Student: The target is tubulin-specific chaperone A, a helical protein that helps tubulin fold. Where does the antibody Fv sit on it?

Tutor: On a helical surface rich in charged side chains, with a pair of tyrosines among them. Every structure and outcome here is computed by a prediction model, and none is measured.

Student: Here are the sequences, numbered sequentially along each chain rather than by an antibody scheme.

Target: MSSTAELIKQCKVKTASVKRLHKEFLYYEKERDREQARVDKMKADNADASDLKQAENVLQESAMMIPQTRQRLEAAVAELQSFVSENEEDVKDTEELTAAKEMLAEIEKLFK

Starting Fv: VH: EVQLVESGGGLVQPGGSLRLSCAASGFTFSDNRMSWVRQAPGKGLEWVSLIYVKSYTYYADSVKGRFIISRDNSKNTLYLQMNSLRAEDTAVYYCARVEFGFVMDVWGQGTTVTVSS VL: DIQLTQSPSFLSASVGDRVTITCRASQGIDFDLAWYQQKPGKAPKLLIYGADVLDSGVPSRFSGSGSGTEFKLTISSLQPEDFATYYCQQMFSYPRLTFGQGTRLEIK

Predicted starting complex, target first:
């Protein structure tokens, strides 16, 4: 049922999904680290208790998104891995397959 | 379908007040940060204000002390109370959903505020 | 605040052309940049975030590149529906955000 053109399109879409979720995950980690550093400084400076509670709540908004985003990223990676394993010969010698393999290799380094 | 609809714009004299509303639908409003962005006639976009999920608020310097962003999660509605209005506040006001990385992925159609004698 | 300067401010091009719009930041902002498209009388639409990631549903002829202080939006083959004003936005200084002044792209 899937033509070669449809498989190439699917490869591109699945690779883009991994790329989007990876960047989303990196943004939440960056935000969490920044807010953690701010909370740590406020504690060291004996900041007002109300101000500290606000900073901790802001930290939690980014921190609680990390497990959810990781799960979505891992699912998207698994889907792309399965796609490549099943269809590599049908989309061989394409820029889309090369991009998919490069994205998977990059993500693999992050999850070691 | 995800949708944001602004209302409450109009003509007001300098020094006056106006309250904008933004009705949200098609997503879990209480899970998202929200923002107001304005655009003066023939000009570019200017960030105005942002509210966190826990209702902590932030403002551009040009409006701080005069504008108050708030939200009512039970009504899926974002508000902007604008006080001590000035001619330079004349603009189309957009509400926007704020996602990861502080991008604005959904925008309303805008409501027009004109501050004129 | 972080200033974003777009160049050119105005661009005239033909359908099928390749177009590049540049956004420069007054300080390093890592990859914390988004691009928006706005057509006359309409709200802005998110195109690209994280400097180079297309939002869902955005045509692949759009691409983003850059990091640090210089970023580019490229349209590889202009279509009639691409004539609009384009804005960059930084979020490095969140929750305080800023936009570039815009680039108006018109048909030649």

What about light-chain D30→E? The aspartate forms a salt bridge with target K30.

Tutor: That candidate is predicted to be deleterious. Glutamate keeps the bridge, but contacts with target K19, R20 and N57 disappear elsewhere. The longer side chain may shift how the Fv sits.

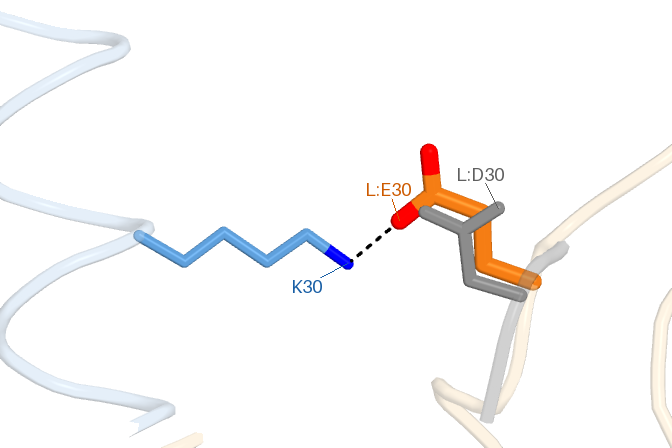
Light-chain D30→E beside target K30, with the old side chain gray, the new one orange and target residues blue. Throughout, dashed lines are the polar contacts of just the one model drawn; a bond that most other predictions lack is treated as absent in the text.

Student: Heavy-chain Y56 packs against target Q54, N57 and V58 and hydrogen-bonds to N57. What does Y56→T do?

Tutor: It is predicted to be neutral, so the parent, our best design so far, stays. Threonine keeps only the V58 contact, suggesting that the ring is dispensable.

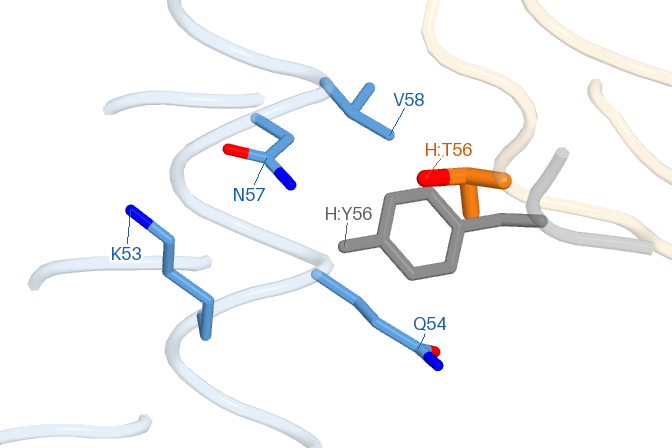
Heavy-chain Y56→T with target K53, Q54, N57 and V58.

Student: And light-chain Y94→V? That tyrosine lies against target E31 and R34 and hydrogen-bonds to E35.

Tutor: The substitution is predicted to be damaging. Valine only grazes R34, and probably lacks the reach and the polar tip to engage E35.

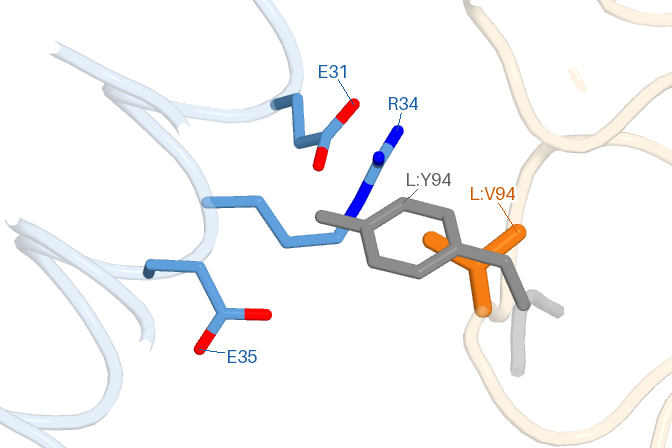
Light-chain Y94→V with target E31, R34 and E35.

Student: Does light-chain Y94→M replace those same tyrosine contacts?

Tutor: It is predicted to be deleterious too. Methionine just brushes target R34 and E35, and new salt bridges from light-chain D30 and D32 to R34 do not compensate. Length alone seems insufficient.

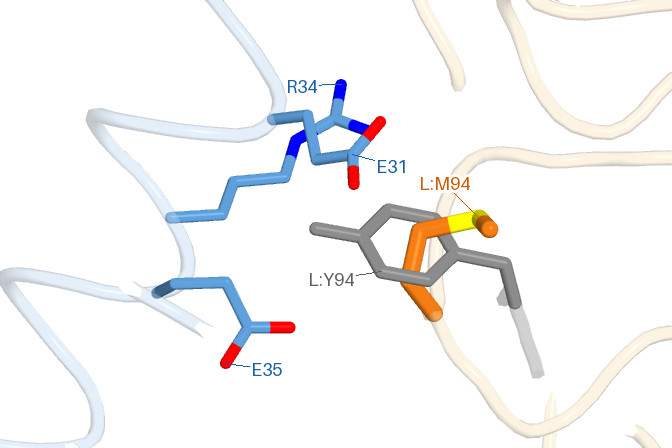
Light-chain Y94→M with target E31, R34 and E35.

Student: Heavy-chain F102, in CDR-H3, rests on target E31. How does F102→L fare?

Tutor: It is predicted to be severely damaging. Leucine contacts target Y27 instead, and heavy-chain F100 loses its packing on target Y28. The flat ring may both cover E31 and brace the loop.

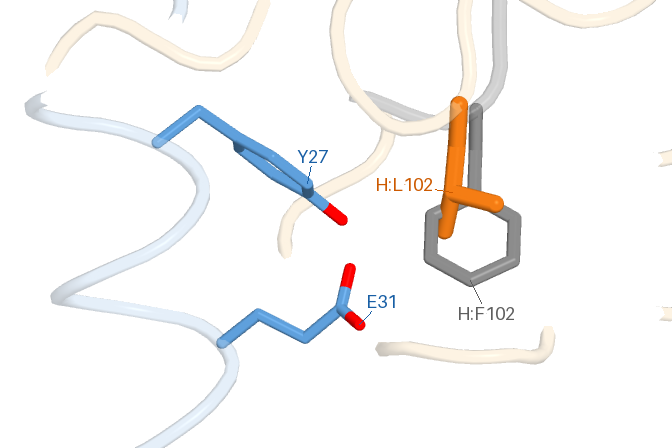
Heavy-chain F102→L with target Y27 and E31.

Student: What about light-chain D32→Y? The aspartate hydrogen-bonds to target Y27 and pairs with target K30.

Tutor: This candidate is predicted to be strongly deleterious. Tyrosine packs against target Y27 and R34 but loses both polar links. A small acid apparently suits this spot better than a bulky, uncharged ring.

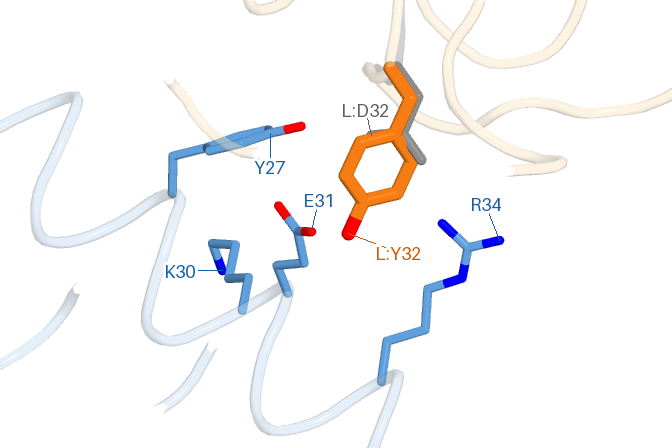
Light-chain D32→Y with target Y27, K30, E31 and R34, the old binder overlaid on the new pose.

Student: Back at the tyrosine touching target E31, R34 and E35, what does light-chain Y94→Q give?

Tutor: It is predicted to be damaging. Glutamine packs on E31 alone, with no bond to E35. None of the three replacements matches tyrosine, perhaps because its ring both supplies a broad surface and positions the hydroxyl.

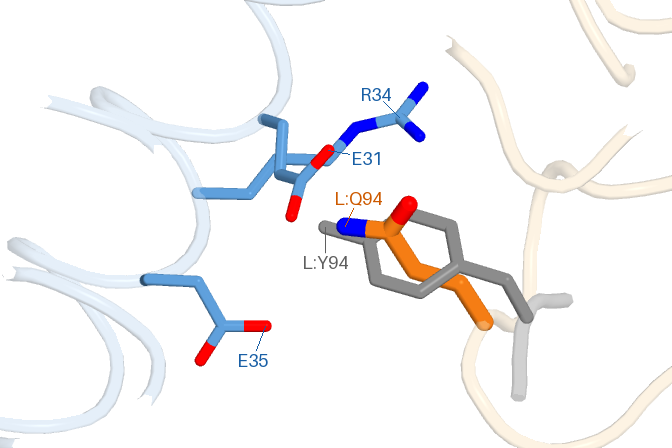
Light-chain Y94→Q with target E31, R34 and E35.

Student: And heavy-chain Y56→R, where the ring meets target Q54, N57 and V58?

Tutor: That is predicted to be beneficial, and it becomes the parent. Arginine packs on V58 without forming a salt bridge, so the contacts do not explain the gain. Its charge may complement nearby target acids such as E61, an advantage threonine would lack.

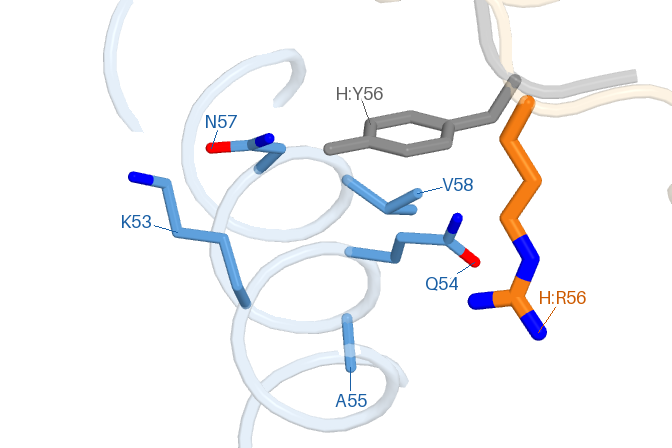
Heavy-chain Y56→R with target K53, Q54, A55, N57 and V58.

Student: Heavy-chain E99 has no consistent contact with the target. What happens with E99→D?

Tutor: It is predicted to be deleterious. Aspartate grazes target Y28, while heavy-chain R33 loses its bridge to target E61 and light-chain Y94 its bond to target E35. Glutamate may help organize the binder's own side chains.

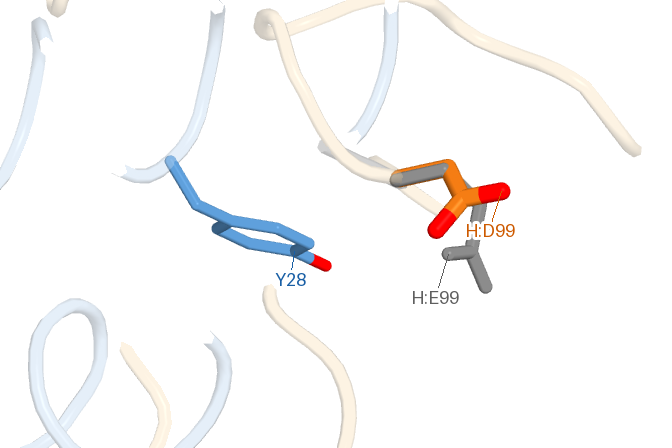
Heavy-chain E99→D with target Y28.

Student: The backbone of light-chain G50 hydrogen-bonds to target K23. How about G50→S?

Tutor: The change is predicted to be severely damaging. Serine makes only glancing contact with target Y27, and the K23 bond is gone. There may be little room for a side chain, or the loop may need a backbone shape that favors glycine.

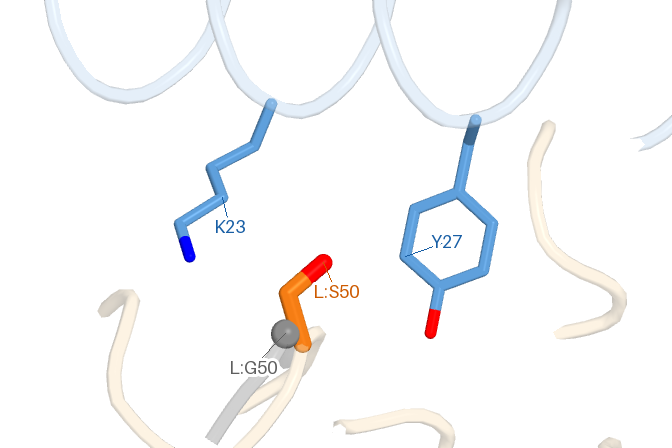
Light-chain G50→S with target K23 and Y27.

Student: And light-chain L54→Y, where leucine only skims target R20?

Tutor: It is predicted to be deleterious. Tyrosine finds no lasting contact, and backbone bonds from light-chain F31 to target Y27 and light-chain G50 to target K23 vanish. The effect is probably indirect, through loop shape.

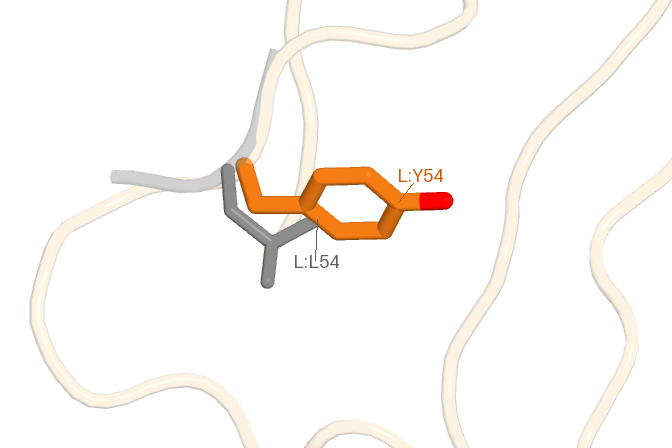
Light-chain L54→Y, with no target residue close enough to be drawn.

Student: Light-chain F31 packs on target K23 and Y27, and its backbone bonds to Y27. What does F31→E do?

Tutor: It is predicted to be advantageous, and joins heavy-chain R56 in the new parent. Glutamate hardly touches target Y27, but light-chain D32 and M91 now pack against that ring. Removing the phenylalanine may let them settle closer. An acid may also suit the nearby target lysines, although it forms no salt bridge.

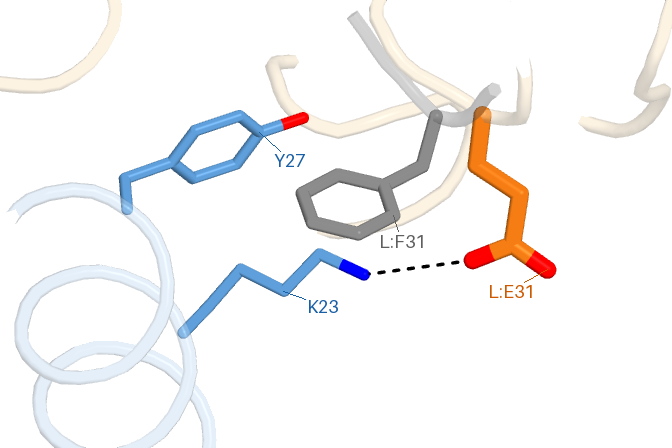
Light-chain F31→E with target K23 and Y27.

Student: What about heavy-chain V53→R? Valine packs on target E61 and bonds to it through the backbone.

Tutor: It is predicted to be tolerated, with no clear gain, so the parent stays. Arginine keeps both contacts, adds a salt bridge to E61 and reaches target M65. An exposed bridge may barely repay the cost of shedding water and fixing a flexible side chain.

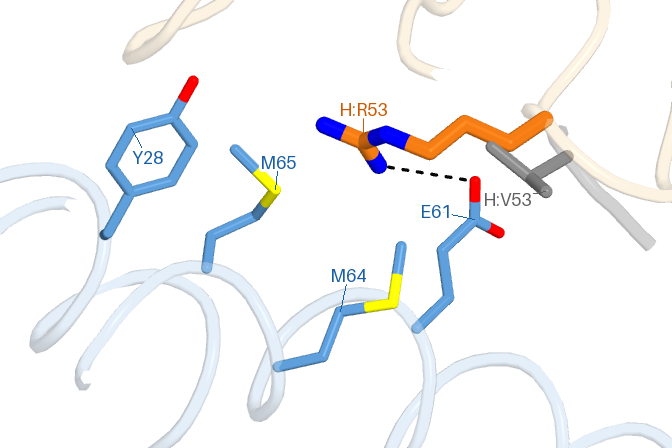
Heavy-chain V53→R with target Y28, E61, M64 and M65.

Student: The light-chain V53 lies against target R20 and K23. What of V53→S there?

Tutor: This one is predicted to be damaging. Serine scarcely reaches K23, even though light-chain D52 and D55 gain bridges to K23 and R20, respectively. The hydrocarbon stems of those basic residues seem to favor a nonpolar neighbor.

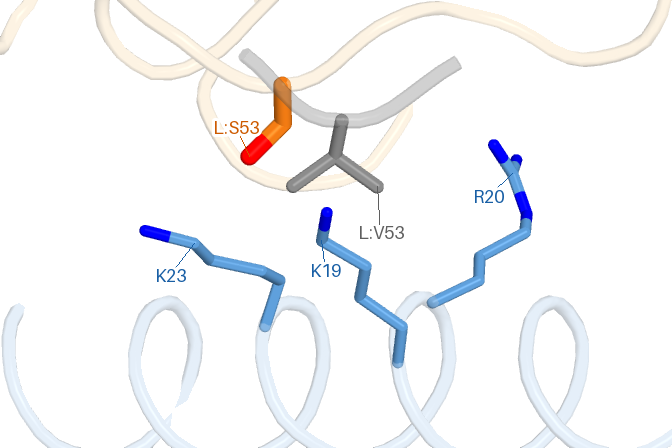
Light-chain V53→S with target K19, R20 and K23.

Student: In the parent, heavy-chain R56 packs on target Q54 and V58. How does R56→D compare?

Tutor: It is predicted to be deleterious. Aspartate keeps Q54, loses V58 and puts a negative charge near target E61. Repulsion would fit the pattern here: arginine is favored, tyrosine and threonine are about equal, and the acid falls behind arginine.

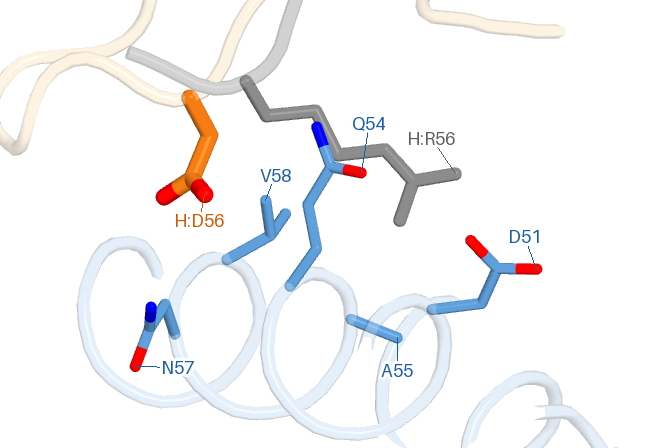
Heavy-chain R56→D with target D51, Q54, A55, N57 and V58.

Student: Which design comes out best overall?

Tutor: The one carrying heavy-chain Y56→R + light-chain F31→E. It is predicted to improve on the start and has a confidently modelled interface, though whether it really binds is unknown.

Final Fv: VH: EVQLVESGGGLVQPGGSLRLSCAASGFTFSDNRMSWVRQAPGKGLEWVSLIYVKSRTYYADSVKGRFIISRDNSKNTLYLQMNSLRAEDTAVYYCARVEFGFVMDVWGQGTTVTVSS VL: DIQLTQSPSFLSASVGDRVTITCRASQGIDEDLAWYQQKPGKAPKLLIYGADVLDSGVPSRFSGSGSGTEFKLTISSLQPEDFATYYCQQMFSYPRLTFGQGTRLEIK

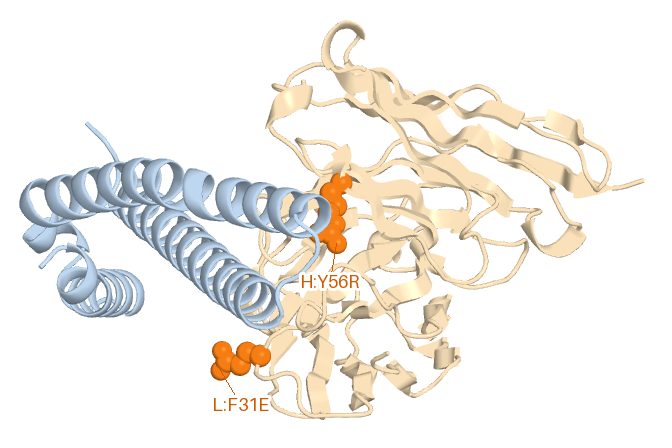
The final complex, with the target pale blue, the binder pale orange and side chains that differ from the start as orange spheres.

Student: So what does this target want from a binder?

Tutor: The predictions favor aromatic packing in the middle of the site. Heavy-chain F100 covers target E24, Y27 and Y28, heavy-chain F102 rests on target E31, and light-chain Y94 packs on target R34 and bonds to E35.

Around that center, they favor complementary charge. Short acids at light-chain 30 and 32 pair with target K30, and glutamate is preferred to phenylalanine at light-chain 31. On the other side, heavy-chain R33 pairs with target E31, heavy-chain Y52, V53 and K54 engage target E61, and arginine does best at heavy-chain 56. Near target R20 and K23, the preference is for glycine at light-chain 50 and nonpolar valine at light-chain 53.

They disfavor giving up the rings at heavy-chain 102 or light-chain 94, adding bulk at light-chain 32 or 50, and placing an acid at heavy-chain 56. Heavy-chain E99 and light-chain L54 look best left alone despite making little contact, and an extra salt bridge does not by itself improve the prediction.